Client: How does the starting design sit on its target, the acyl carrier protein from Burkholderia?

Target: MADSSSTRLDALDIDAVVRRLQQHSGDIVFEQRVSIPEADVLCCRYKGERFNVKFDLDYGVFVDRVGELSDEDIAEIVGWLTAV

Starting 75-residue minibinder: SEELEEEIIELLREIIELLEKIDDDNIKYQITERVARYIWKAFNSGGDPTETIEMIIEFLKRIIEVLAELIKEDN

A model of the two together, with the target as the first chain:
Amino acid sequence: MADSSSTRLDALDIDAVVRRLQQHSGDIVFEQRVSIPEADVLCCRYKGERFNVKFDLDYGVFVDRVGELSDEDIAEIVGWLTAV
Amino acid sequence: SEELEEEIIELLREIIELLEKIDDDNIKYQITERVARYIWKAFNSGGDPTETIEMIIEFLKRIIEVLAELIKEDN
Repeated sequence: MADSSSTRLDALDIDAVVRRLQQHSGDIVFEQRVSIPEADVLCCRYKGERFNVKFDLDYGVFVDRVGELSDEDIAEIVGWLTAV
Repeated sequence: SEELEEEIIELLREIIELLEKIDDDNIKYQITERVARYIWKAFNSGGDPTETIEMIIEFLKRIIEVLAELIKEDN
């Protein structure tokens, strides 16, 4: 099933997302921004587990699960990044 | 051309050596995935073969710059 949350993330620019990650620094650790051709990767942790926020030229903006985060954990992260 | 193809091979070897110096598996995966996808897209674009190879060479050189910066920051 397509993840509708990734569509809402597409409306955000990378600087806005970095600011939102930093606003939740009590919960989310923003570790590194890696800029590669055609993509930016924001390397993060939540509850000690890794995830990325990717800005991909082909696929848009999405949260990429790396560690052992639950679907509920990912939903929390997406909620914080997309909050009005 | 054979000379351009040899350059791609040498650039890929350099990228592999640089990747081995990075301790972050997530970063290694992200760069590796991007290289594979870019090369695949370039060859499936339907463009001129020589221009395609030159585009890949430029891209691989940019990847080497990224890797060099990442290694420099770790040291």

Consultant: It lays helices 2 and 3 against the target's strands and adjoining loops. On helix 2, R34, R37 and K41 face the target's acidic E38, D56 and D58, while Q30 reaches target V41, K54 and D64. Helix 3 covers target V34, I36 and P37 with hydrophobic side chains, and loop residue D24 pairs with target R50. All structures and binding effects here are computed estimates, untested by experiment.

Client: Taking this as the template, the best design so far, what does D24S+E33Q+F59W+I63F do?

Consultant: The modelled interaction gets much weaker, with no reliable placement of the binder. The variant removes charges that paired with target R50 and K54 and enlarges both side chains on target P37. Lost attraction or crowding could be responsible.

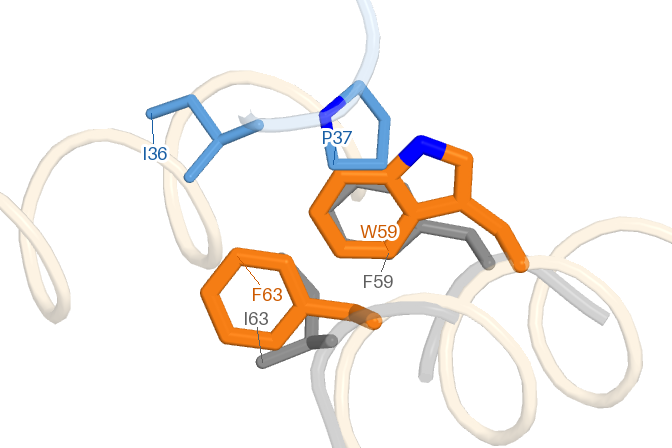
Binder F59W and I63F near target I36 and P37, overlaid on the earlier pose, with old side chains gray, new ones orange and target residues blue. Here and below, any dashes link polar atoms that lie close in one sampled model; a bond that most other predictions lack is treated as absent in the text.

Client: What about I27F?

Consultant: It is predicted to weaken binding sharply. Binder I27 rests against target V34, but with phenylalanine the docking becomes uncertain. A rigid ring may be too bulky here.

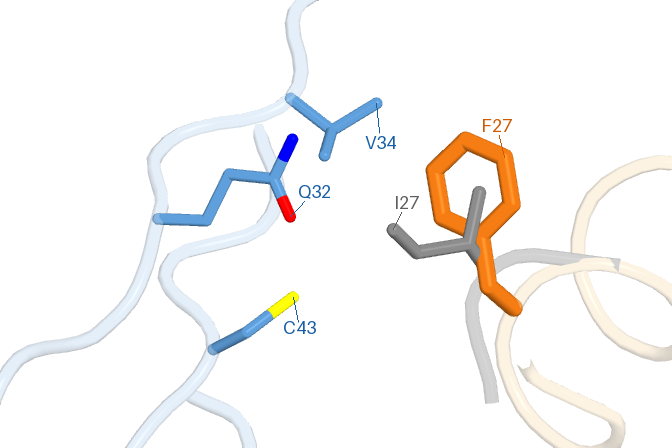
Binder I27F overlaid on the earlier pose, near target Q32, V34 and C43.

Client: And I63L?

Consultant: The modelled interaction gets weaker. Isoleucine sits against target P37, whereas leucine only grazes I36 and P37. The two are the same size, so the position of the branch probably matters.

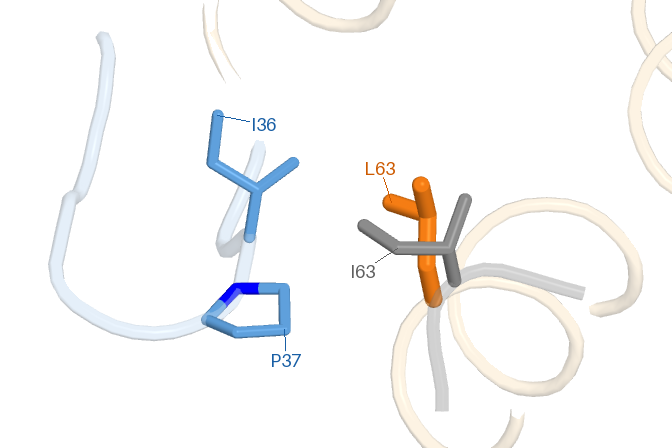
Binder I63L beside target I36 and P37.

Client: How does D24Y fare?

Consultant: Predicted binding is far weaker, and no dependable pose emerges. Tyrosine cannot make the aspartate's salt bridge with target R50, and its bulk may also suit the binder's loop poorly.

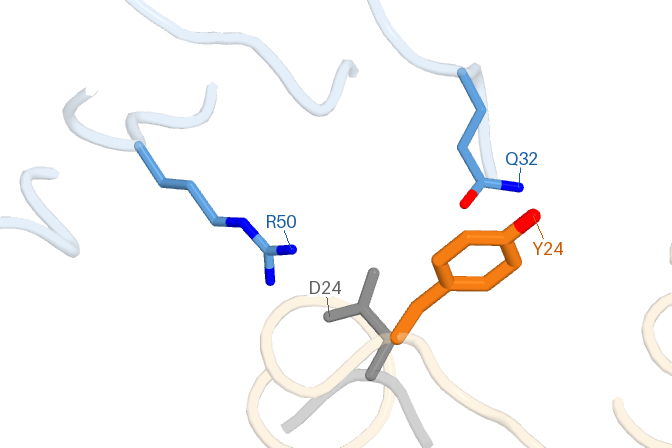
Binder D24Y with target Q32 and R50.

Client: What happens with L70F?

Consultant: It is predicted to weaken binding. The ring keeps leucine's contact with target V34 and adds Q32, but binder N26 no longer leans on target R50. The larger side chain may shift how the binder sits.

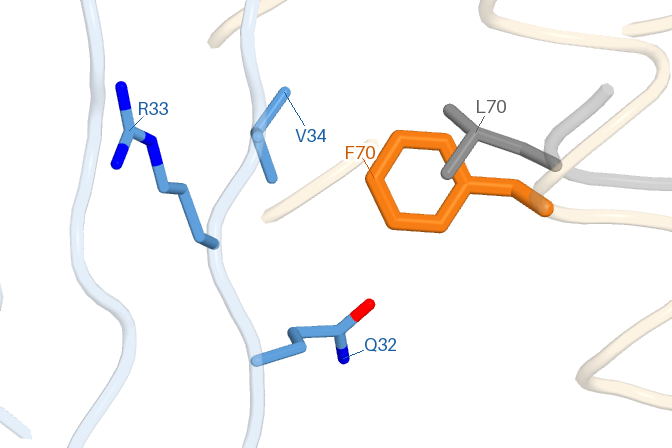
Binder L70F near target Q32, R33 and V34.

Client: And I8V+N26D+Y38F+K41R?

Consultant: Together they weaken the modelled interaction. Binder D26 keeps the hydrogen bond to target N52 and forms a salt bridge with R50, but binder D24 loses its own, and the new charge lies near the target's acidic D64. Binder F38 still touches target E38, R41 still pairs with target E38 and D58, and position 8 stays off the interface. Repulsion at D64 is plausible, though no mutation is tested separately.

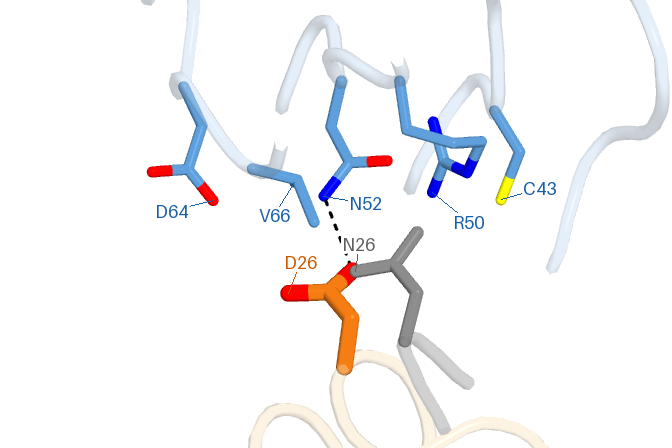
Binder N26D among target C43, R50, N52, D64 and V66.

Client: What does R34V+Y38D+K41A+L70I give?

Consultant: A much weaker modelled interaction, without a trustworthy pose. The binder loses positive charges that paired with target E38, D56 and D58, and gains an acid where tyrosine touched E38. That probably clashes with this acidic patch, although L70I, at the contact with target V34, could contribute.

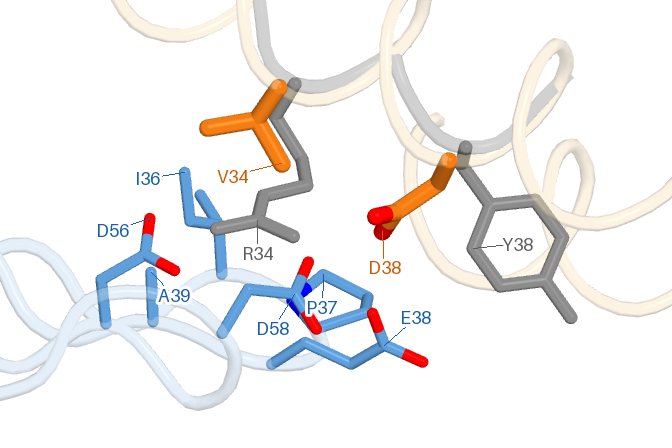
Binder R34V and Y38D overlaid on the earlier pose, near target I36, E38, D56 and D58.

Client: What about R37E?

Consultant: Binding is predicted to weaken. Glutamate stays against target Y59 and hydrogen-bonds to it, but gives up arginine's salt bridges with D56 and D58. Binder K41 also loses its pairing with target E38. These losses seem to outweigh relief from arginine's repulsion with target K54.

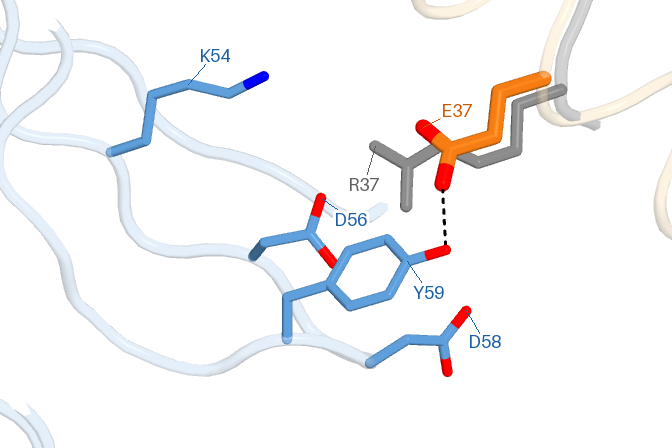
Binder R37E with target K54, D56, D58 and Y59.

Client: And I27K+E33S+R34N+I63V?

Consultant: The modelled interaction weakens greatly, and the binder finds no convincing position. A charge replaces the hydrophobic contact with target V34, the partners of target K54, E38 and D56 at binder positions 33 and 34 turn neutral, and the side chain on target P37 shrinks. Their effects cannot be separated.

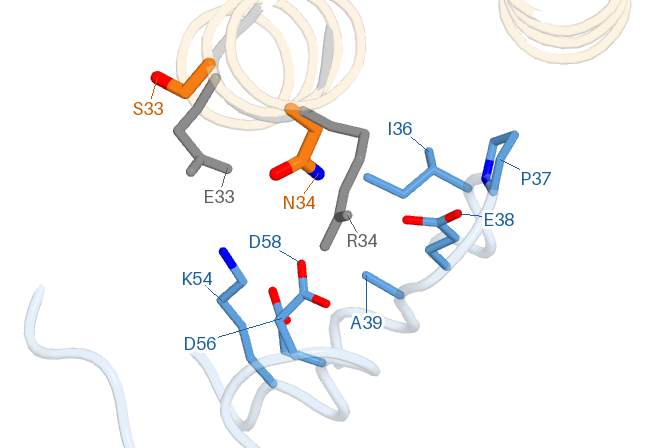
Binder R34N and E33S overlaid on the earlier pose, near target E38, K54, D56 and D58.

Client: How does Q30F+R34K+I63V+E73R do?

Consultant: It is predicted to strengthen binding, and becomes the template. Binder F30 gives up glutamine's hydrogen bonds to target K54 and D64 and spreads across A39, V41, K54 and D56. Binder K34 keeps the salt bridges with target E38 and D56 and adds D58. Binder V63 settles on target I36 instead of P37, while R73, like the glutamate before it, only brushes target Q32. Binder D24 and N26 also gain hydrogen bonds, to target N52 and D64 respectively. Broader packing and charge pairing may explain the gain, but the credit belongs to the set.

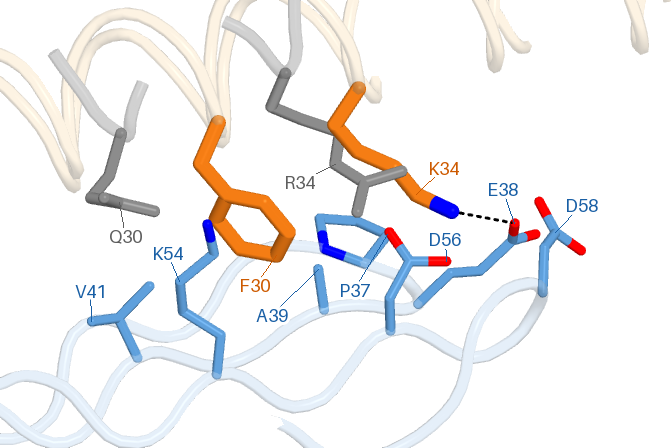
Binder R34K and Q30F near target E38, A39, V41, K54, D56 and D58.

Client: From that template, what does R73Q do?

Consultant: The modelled interaction gets weaker. Glutamine hydrogen-bonds to target Q32, which arginine hardly reaches, so the contacts don't explain the result. An added hydrogen bond is no guarantee of improvement.

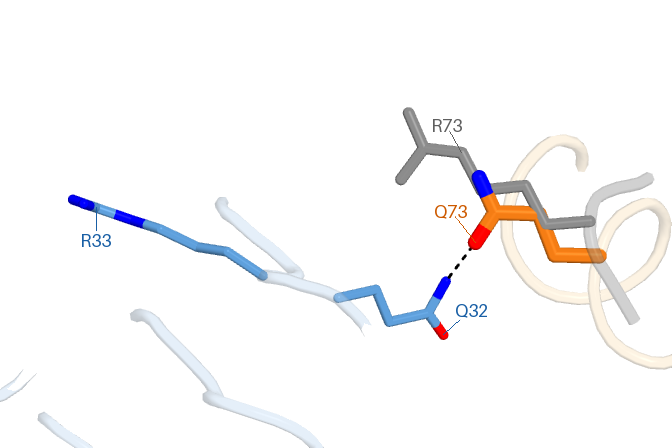
Binder R73Q beside target Q32 and R33.

Client: And L12Y?

Consultant: The modelled interaction gets stronger, so this variant is the new template. Neither side chain at this helix 1 position steadily touches the target, and binder V66 loses a contact with target V34. The interface offers no explanation, though an indirect effect on the binder's helices is possible.

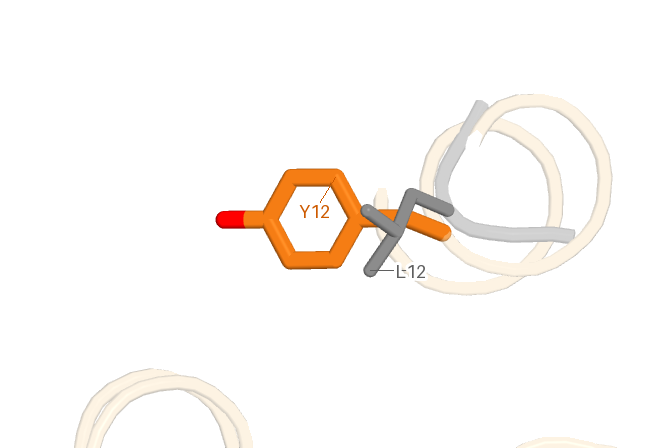
Binder L12Y, with no target residue close enough to draw.

Client: What about R62F?

Consultant: It is predicted to weaken binding considerably. In the template, this helix 3 arginine lies against target P37, and phenylalanine touches both P37 and I36. That leaves the drop unexplained, although losing a flexible, positive side chain may matter on a target this acidic.

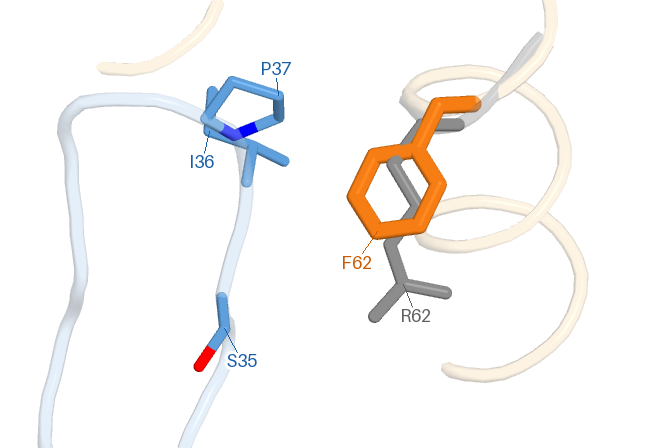
Binder R62F near target S35, I36 and P37.

Client: What does R37E do on the current template?

Consultant: Here the modelled interaction gets much weaker. The salt bridges with target D56 and D58 and the packing on Y59 disappear, leaving glutamate near the like charge of D58. Binder K34 also lets go of target E38. Both backgrounds suggest that this position needs its positive charge.

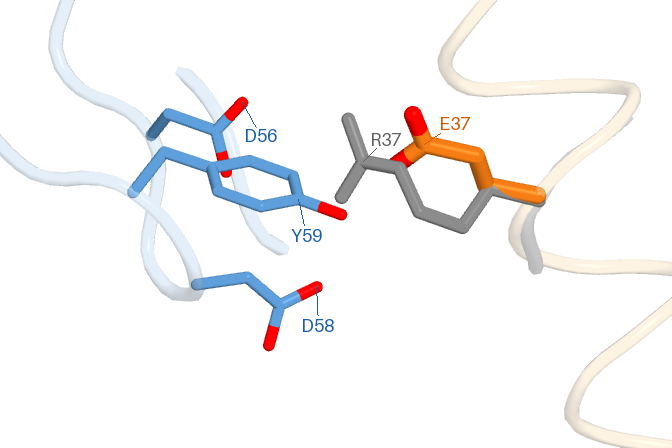
Binder R37E with target D56, D58 and Y59.

Client: And F30L?

Consultant: Predicted binding weakens substantially. Leucine keeps target A39 and K54 but falls short of V41 and D56. Binder I27 also loses target V41, and binder K34 its salt bridge with target E38. This isolates position 30 and suggests that the broad ring fills space a smaller hydrophobic side chain cannot.

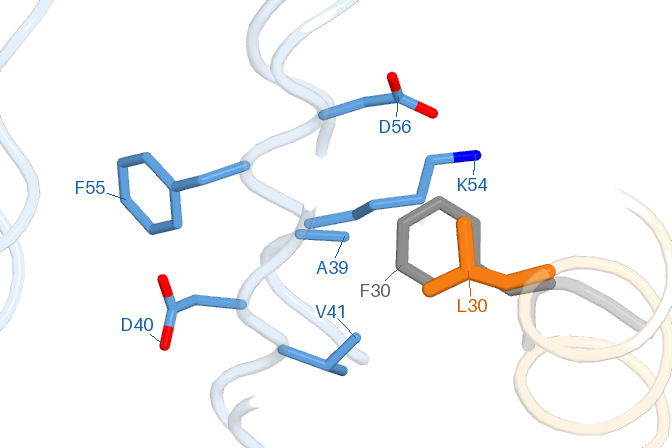
Binder F30L near target A39, V41, K54 and D56.

Client: How does K34S fare?

Consultant: It is predicted to make binding far weaker. Lysine lies along target I36, E38 and A39 and pairs with E38, D56 and D58, while serine merely skims I36 and A39. Binder N26 also loses its hydrogen bonds to target N52 and D64. Both length and charge appear to matter.

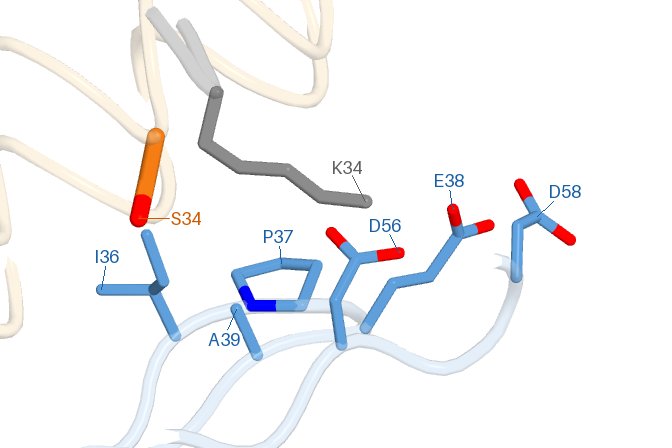
Binder K34S near target I36, E38, A39, D56 and D58.

Client: Which design comes out best overall?

Consultant: The one carrying L12Y+Q30F+R34K+I63V+E73R. Its modelled interaction is much stronger than the starting design's, and its interface is predicted with confidence.

Final sequence: SEELEEEIIELYREIIELLEKIDDDNIKYFITEKVARYIWKAFNSGGDPTETIEMIIEFLKRVIEVLAELIKRDN

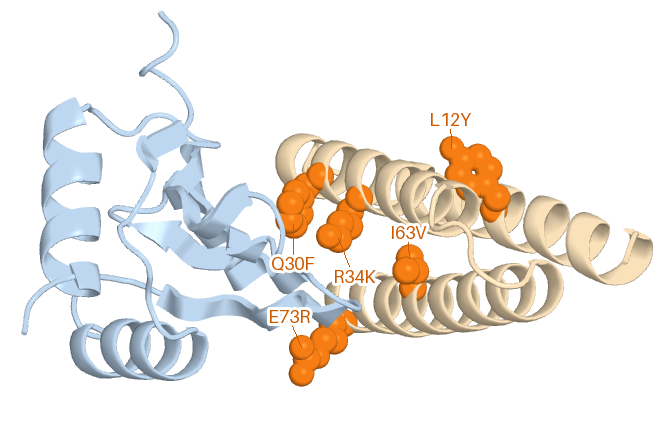
The final complex, with the target pale blue, the binder pale orange and side chains that differ from the start as orange spheres.

Client: So what does this target want from a binder?

Consultant: The predictions favor long, positive side chains on helix 2, with K34, R37 and K41 facing target E38, D56 and D58. Beside them, they favor an aromatic ring at binder position 30, covering target A39 and V41. Binder D24 supplies an acid for target R50, and neutral N26 hydrogen-bonds to target N52 and D64.

Along the target's stretch from V34 to P37, the best design uses binder F59, V63, V66 and L70 for hydrophobic packing, with I27 nearby on target V41. The predictions also prefer binder R62, R73 and Y12, for reasons the contacts leave unclear.

They argue against an acid at binder position 37, a short neutral side chain at 34, leucine at 30 or 63, and aromatic rings at 24, 27, 62 or 70. Matching charge and shape appears to count for more than simply adding contacts.